The target is the sulfurtransferase complex subunit TusB, from Gammaproteobacteria.

Target sequence: MDNATLHLVQQSASASSALRDCLASCQPADPIVLMHDAVYAALYKPADNEFYALRPDLEERGLLDRIDKAIHVIDYPDLVALSDRYRHNLSWF

Starting nanobody, numbered sequentially along its chain: QVQLQESGGGLVQAGGSLRLSCAASGSTSSILIMGWYRQAPGKEREFVAGISSRGSTSYADSVKGRFTISRDNDTVYLQMNSLKPEDTAVYYCAALRTLSGSSGYTKVYWGQGTQVTVSS

This is the structural model for those sequences.
Amino acid sequence: MDNATLHLVQQSASASSALRDCLASCQPADPIVLMHDAVYAALYKPADNEFYALRPDLEERGLLDRIDKAIHVIDYPDLVALSDRYRHNLSWF
Amino acid sequence: QVQLQESGGGLVQAGGSLRLSCAASGSTSSILIMGWYRQAPGKEREFVAGISSRGSTSYADSVKGRFTISRDNDTVYLQMNSLKPEDTAVYYCAALRTLSGSSGYTKVYWGQGTQVTVSS
Repeated sequence: MDNATLHLVQQSASASSALRDCLASCQPADPIVLMHDAVYAALYKPADNEFYALRPDLEERGLLDRIDKAIHVIDYPDLVALSDRYRHNLSWF
Repeated sequence: QVQLQESGGGLVQAGGSLRLSCAASGSTSSILIMGWYRQAPGKEREFVAGISSRGSTSYADSVKGRFTISRDNDTVYLQMNSLKPEDTAVYYCAALRTLSGSSGYTKVYWGQGTQVTVSS
């Protein structure tokens, strides 16, 4: 069981403050998952945290070939595994 | 709390079809994704298919083109066509849910499983 917090961000920076608030409150060891329109942040890496972006959301938006290479592309089973791995999970939307 | 109930399993000849259902009940409004996993005797449980609250889907390579996941409200379906003996397994429904509002706690729920047996 990992003591870091897993953060799930579900809105783009243009649509809400979700990503900004997440980054202001997270610890350096906290992993961040980009979902839905938040996957547009995968075009660049806004912080040194481990970033994950969902493949289905990237594919629907035509982003899969354009993401920052440091960002991990994951599918739903990986998200389930991450959610089980971390004791604390926060959703930002 | 979320409860998941699978149904639709059974015995079918190779090349045949089955449709699995998973009904979610309880606190279902915050479900982010639902999906199907399967476990054959002596093997690790493996992902089969998933669907998000917004309808995006994903499939394991071994089932692409043969299986279709779909959703109607809080019930998720897995249409399984062109079944092969290697599809024989217990199929489990799973749901990933946040437990509170905008800044929430996330949890995974599992069903009890339904047996699918494909005879040659």

All structures and outcomes here are computed predictions, not laboratory measurements.

## Mutant 1: I33M

With the starting nanobody as the template, what does I33M in CDR1 do?

Prediction: The mutant is a poorer predicted binder. I33 rests against target Y76, and with methionine the nanobody cannot be placed reliably. A short, branched side chain probably suits that ring better than a flexible one.

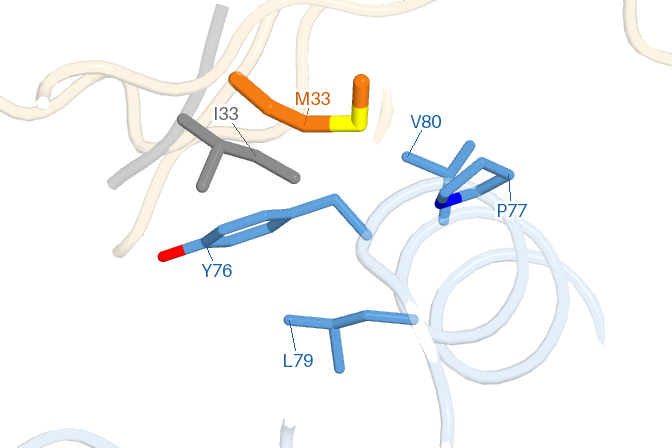
I33M near target Y76, P77, L79 and V80, with the old side chain gray, the new one orange and target residues blue. Only one of the repeated predictions is pictured each time, with dashes for its possible hydrogen bonds; some don't hold up in repeat predictions, and the text doesn't count them.

## Mutant 2: L99V and G101N

How do L99V and G101N in CDR3 fare together?

Prediction: They bring a predicted gain, and the mutant becomes the template. G101 only grazes target F93, and neither new residue holds a lasting contact, so the contacts do not explain the gain.

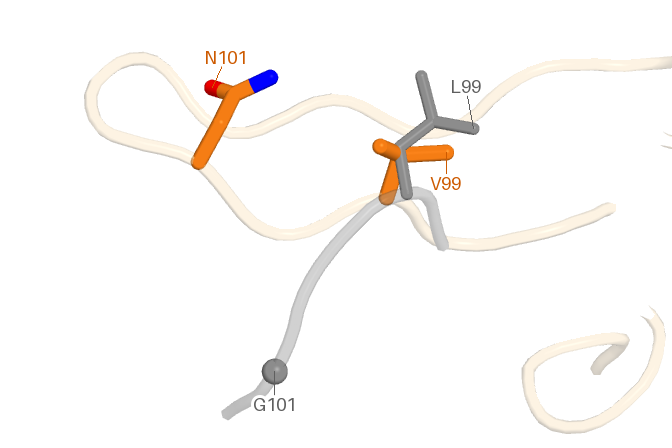
G101N and L99V, with the old binder overlaid on the new pose and no target residue close enough to draw.

## Mutant 3: S58Y and T98S

What follows from S58Y in CDR2 with T98S in CDR3?

Prediction: A large predicted loss follows, with no dependable binding arrangement. In the template, S58 hydrogen-bonds to target D75 and lies against target Y76, while T98 meets target S91. Tyrosine may be too bulky to replace serine, though either substitution could be responsible.

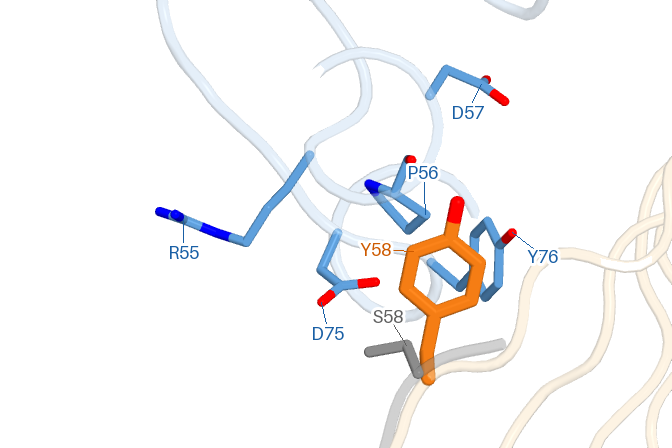
S58Y overlaid on the earlier pose, near target R55, P56, D57, D75 and Y76.

## Mutant 4: S52I and R54N

What if CDR2 takes S52I and R54N?

Prediction: This is a poorer predicted binder. I52 presses on target Y76, which serine only brushes, but N54 drops arginine's contact with target H36. The nanobody shifts, gaining contacts with target V80 and F93, while binder F47 leaves target Y76 and binder S56 loses its hydrogen bonds to target E60 and Y76. Those losses appear to outweigh the additions.

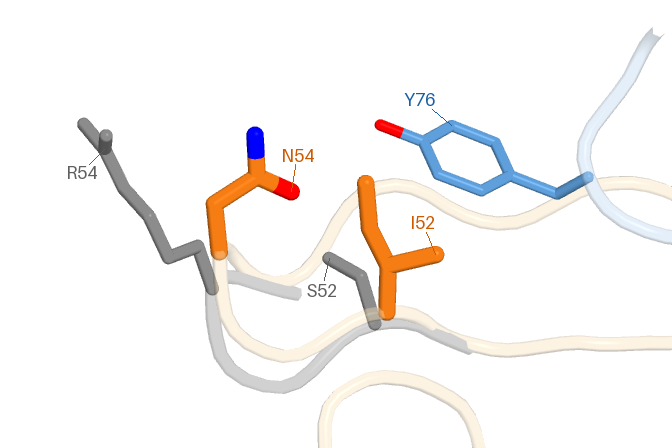
R54N and S52I with target Y76, the old binder overlaid on the new pose.

## Mutant 5: S58T and S100G

How does the template respond to S58T with S100G in CDR3?

Prediction: The predicted loss is large, and the placement becomes uncertain. Threonine keeps the hydroxyl that S58 offers target D75, but its methyl group may crowd the site. S100 scarcely reaches target F93, although glycine there could loosen the loop.

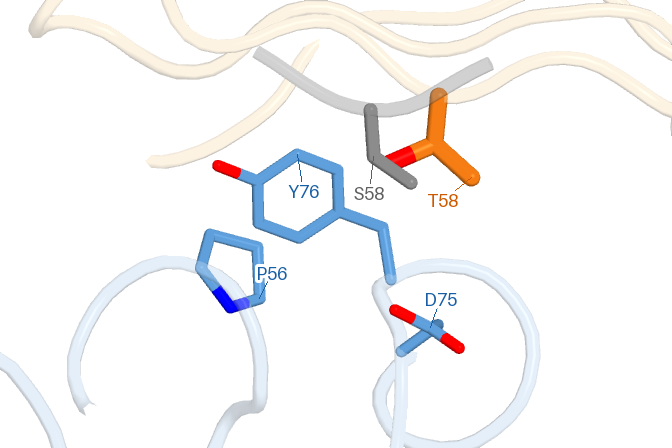
S58T beside target P56, D75 and Y76.

## Mutant 6: L32F and T57I

What comes of L32F in CDR1 and T57I in CDR2?

Prediction: The pair gives a predicted loss. L32 contacts target M35, whereas F32 also reaches target L8 and L79. Binder position 57 only skims the surface in either form. The contacts leave the loss unexplained, a reminder that touching more residues need not help.

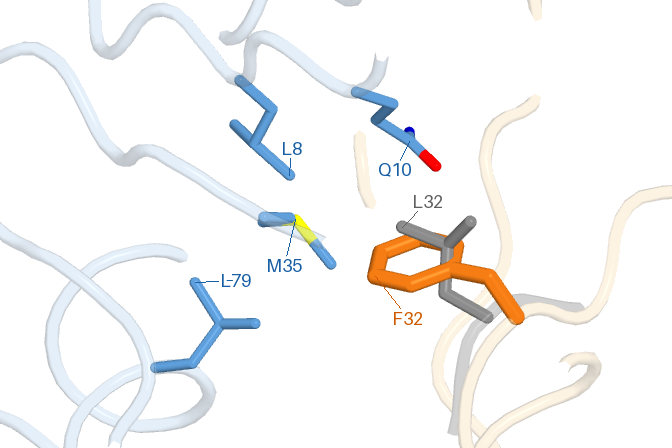
L32F among target L8, Q10, M35 and L79.

## Mutant 7: S58K and S100H

Do S58K and S100H help or hurt?

Prediction: They make a far poorer predicted binder, with no trustworthy pose. Lysine could in principle pair with target D75, but it may be too long for the space S58 occupies. Histidine, replacing a serine in faint contact with target F93, may also contribute.

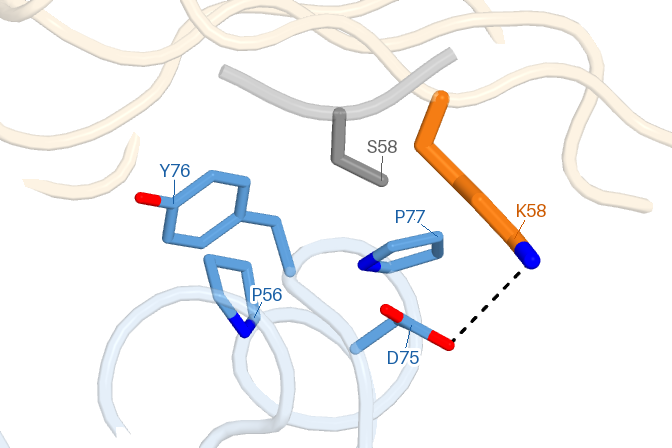
S58K near target P56, D75, Y76 and P77.

## Mutant 8: S52R and R54W

What happens with S52R and R54W?

Prediction: The result is a large predicted loss, and no convincing complex emerges. In the template, S52 lightly touches target Y76 and R54 leans on target H36. Arginine and tryptophan together may overfill this part of the interface.

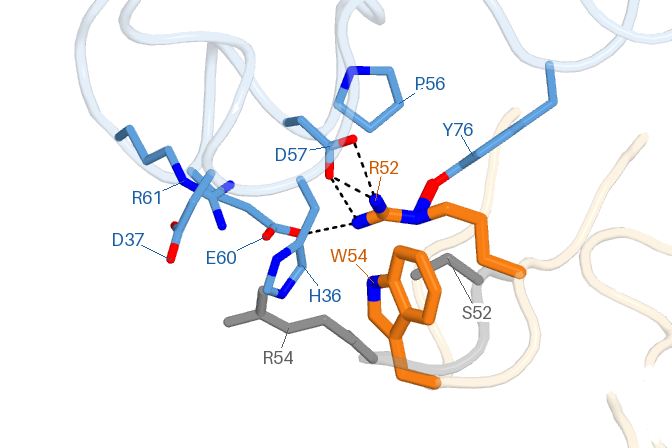
S52R and R54W amid target H36, D37, P56, D57, E60, R61 and Y76.

## Mutant 9: S58N and V108T

Where does S58N lead when paired with V108T in CDR3?

Prediction: It leads to a better predicted binder, and both substitutions enter the template. N58 keeps serine's hydrogen bond to target D75, adds one to the backbone of target Y76, and nestles against target P56. T108 touches target V80 as valine does. Asparagine's compact amide plausibly suits this polar site, but neither substitution is isolated here.

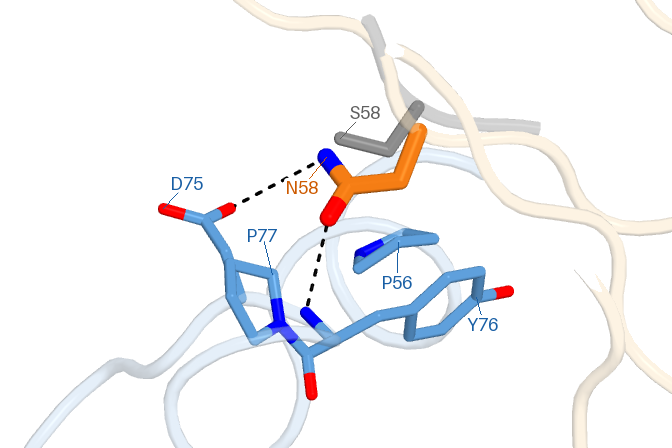
S58N beside target P56, D75, Y76 and P77.

## Mutant 10: N58T and G104E

What is the effect of N58T with G104E in CDR3?

Prediction: This mutant is a much poorer predicted binder and has no reliable placement. It replaces both the asparagine bonded to target D75 and Y76 and a glycine whose backbone bonds to that of target N89. Threonine at binder position 58 again accompanies a large loss, suggesting a poor fit without clearing glutamate.

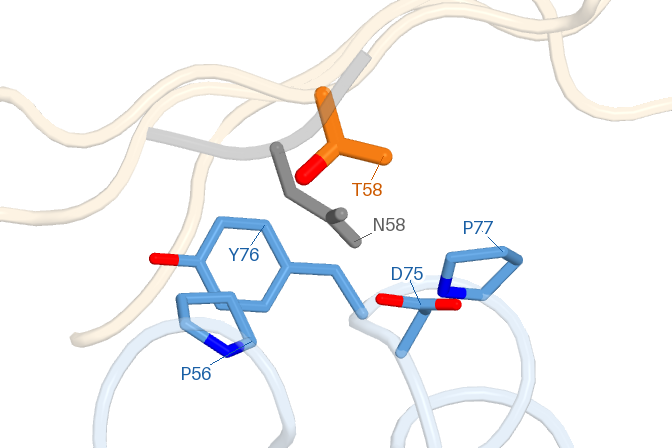
N58T near target P56, D75, Y76 and P77.

## Mutant 11: R97G and S103P

How does CDR3 take R97G and S103P?

Prediction: There is a predicted gain, and both are carried forward. S103 just brushes target L90, whereas P103 settles against target L90 and W92. Binder S102 and G104 gain hydrogen bonds to the backbones of target F93 and S91, respectively, though binder N58 and T98 lose theirs to target D75 and S91. Proline may offer a hydrophobic surface and a stiffer loop. Binder position 97 makes no sustained contact either way, but could affect loop shape.

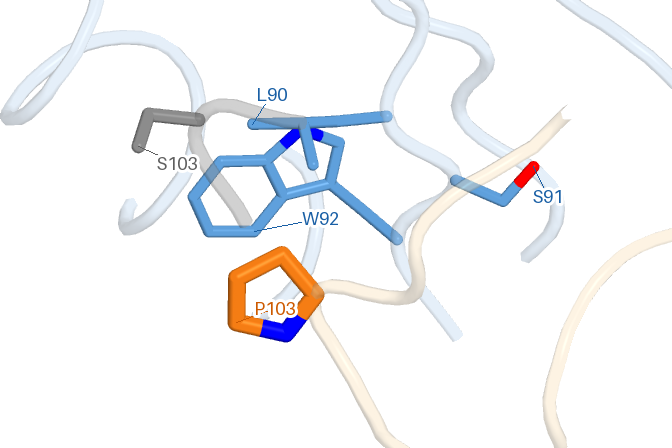
S103P with target L90, S91 and W92, the old binder overlaid on the new pose.

## Mutant 12: T98V

What does T98V do alone?

Prediction: It produces a predicted loss. Both side chains sit against target S91, and binder N58 even regains its hydrogen bond to target D75. The contacts offer no clear cause, although threonine's hydroxyl may make it a better neighbor for serine.

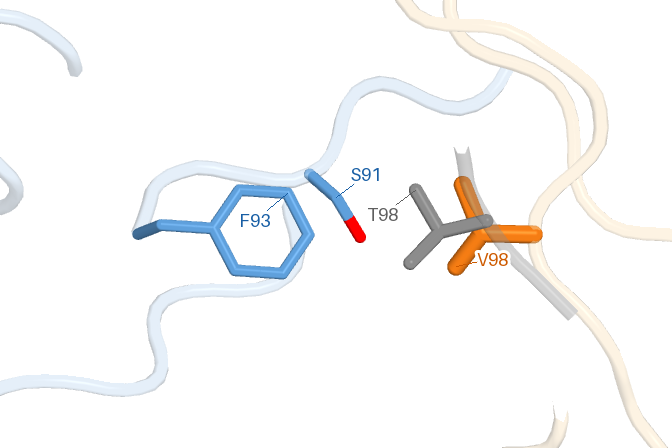
T98V next to target S91 and F93.

## Mutant 13: P103S and G104E

What if P103S is combined with G104E?

Prediction: The combination is a poorer predicted binder. Proline's packing against target L90 and W92 disappears. E104 touches target L90 but lacks glycine's backbone bond to target S91, and binder S102 releases target F93. Contacts gained with target D75 and V80 apparently cannot compensate.

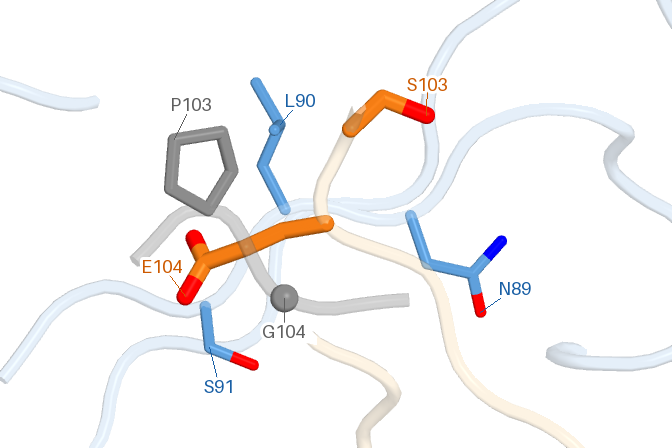
G104E and P103S near target N89, L90 and S91, the old binder overlaid on the new pose.

## Mutant 14: N101L and P103S

And if P103S comes with N101L instead?

Prediction: Predicted binding is essentially unchanged, so the template stays. L101 gives up asparagine's faint contacts, and S103 only grazes target L90. Target F93 loses binder S102 but picks up binder L32. Proline thus seems dispensable here, which points toward G104E as the costly substitution in mutant 13, unless leucine is compensating.

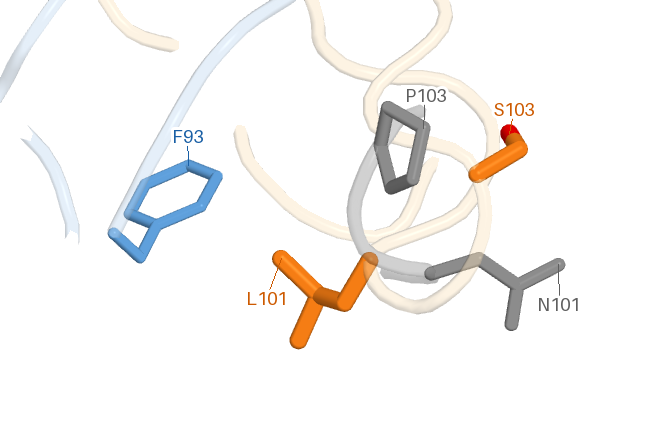
P103S and N101L with target F93, the old binder overlaid on the new pose.

## Mutant 15: L32R

How does L32R fare in CDR1?

Prediction: It causes a large predicted loss and leaves the pose in doubt. L32 fits against target Q10 and M35. Arginine probably brings too much length and an unpaired charge to a largely nonpolar patch.

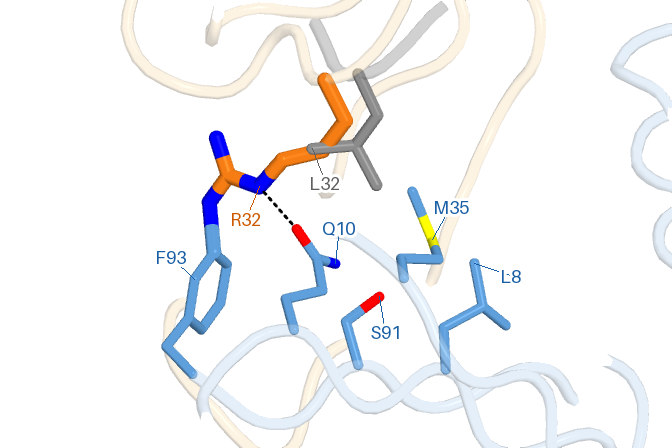
L32R among target L8, Q10, M35, S91 and F93.

## Mutant 16: L32K and S52M

What about L32K together with S52M?

Prediction: This is a far poorer predicted binder, with no credible placement. A charged residue again replaces the leucine against target Q10 and M35, echoing mutant 15. Methionine could also crowd target Y76, which S52 hardly touches.

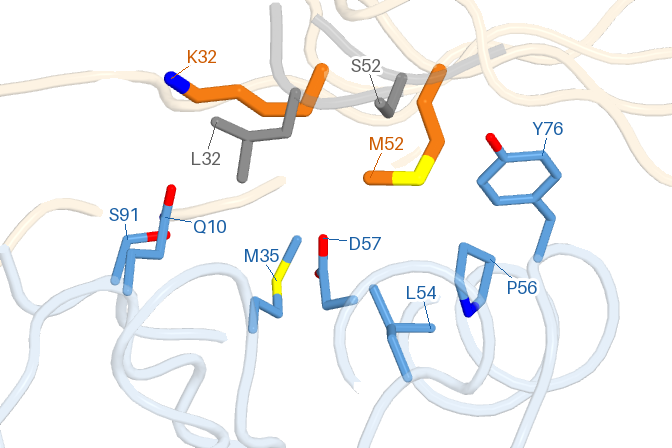
L32K and S52M near target Q10, M35, L54, P56, D57, Y76 and S91.

## Mutant 17: N58S

What happens when N58S restores the original serine?

Prediction: The reversal yields a predicted gain and is kept. In this template, N58 bonds to the backbone of target Y76 but no longer to target D75. Serine recovers the D75 bond while still touching Y76, and binder Y37 gains contact with target P77. The gain in mutant 9 may therefore owe more to V108T, or the preference at binder position 58 may depend on CDR3.

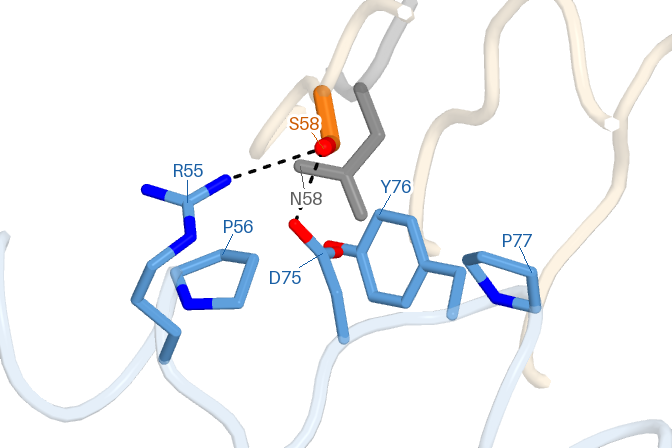
N58S beside target R55, P56, D75, Y76 and P77.

## What TusB wants from a binder

Mutant 17 is the best design overall and a far better predicted binder than the start. It carries R97G, L99V, G101N, S103P and V108T, and its interface is modelled with confidence.

Final sequence: QVQLQESGGGLVQAGGSLRLSCAASGSTSSILIMGWYRQAPGKEREFVAGISSRGSTSYADSVKGRFTISRDNDTVYLQMNSLKPEDTAVYYCAALGTVSNSPGYTKTYWGQGTQVTVSS

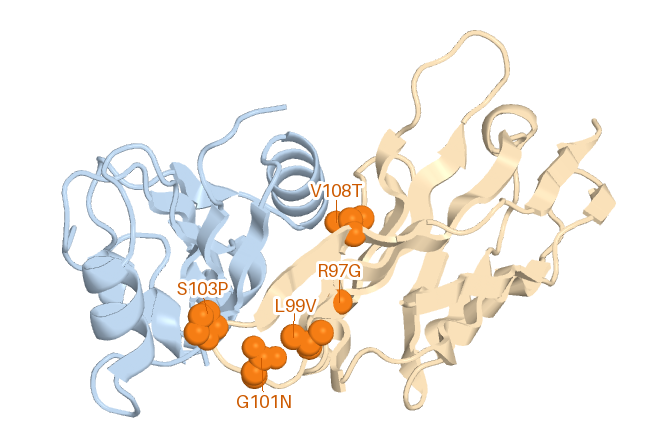
The final complex, with the target pale blue, the binder pale orange and side chains that differ from the start as orange spheres.

The predictions favor hydrophobic cover for the target helix bearing Y76, P77, L79 and V80, supplied by binder I33, Y37, F47, L96 and W110. Alongside it they favor small polar side chains, with binder S56, S58 and T108 hydrogen-bonding to target E60, D75 and S83, respectively. Leucine is the best residue tried at binder position 32, against target Q10. Binder R54 rests on target H36, despite the like charge of nearby target R61.

They also favor a CDR3 that follows the target's last strand. Binder G104 and T106 pair with the backbones of target S91 and N89, binder Y105 and S102 hydrogen-bond to target H88 and F93, and binder P103, though seemingly replaceable, covers target L90 and W92.

On the binder, single substitutions argue against arginine at 32, methionine at 33 and valine at 98. With less certainty, paired ones argue against lysine or phenylalanine at 32, enlarging S52 while replacing R54, glutamate at 104, and tyrosine, lysine or threonine at 58.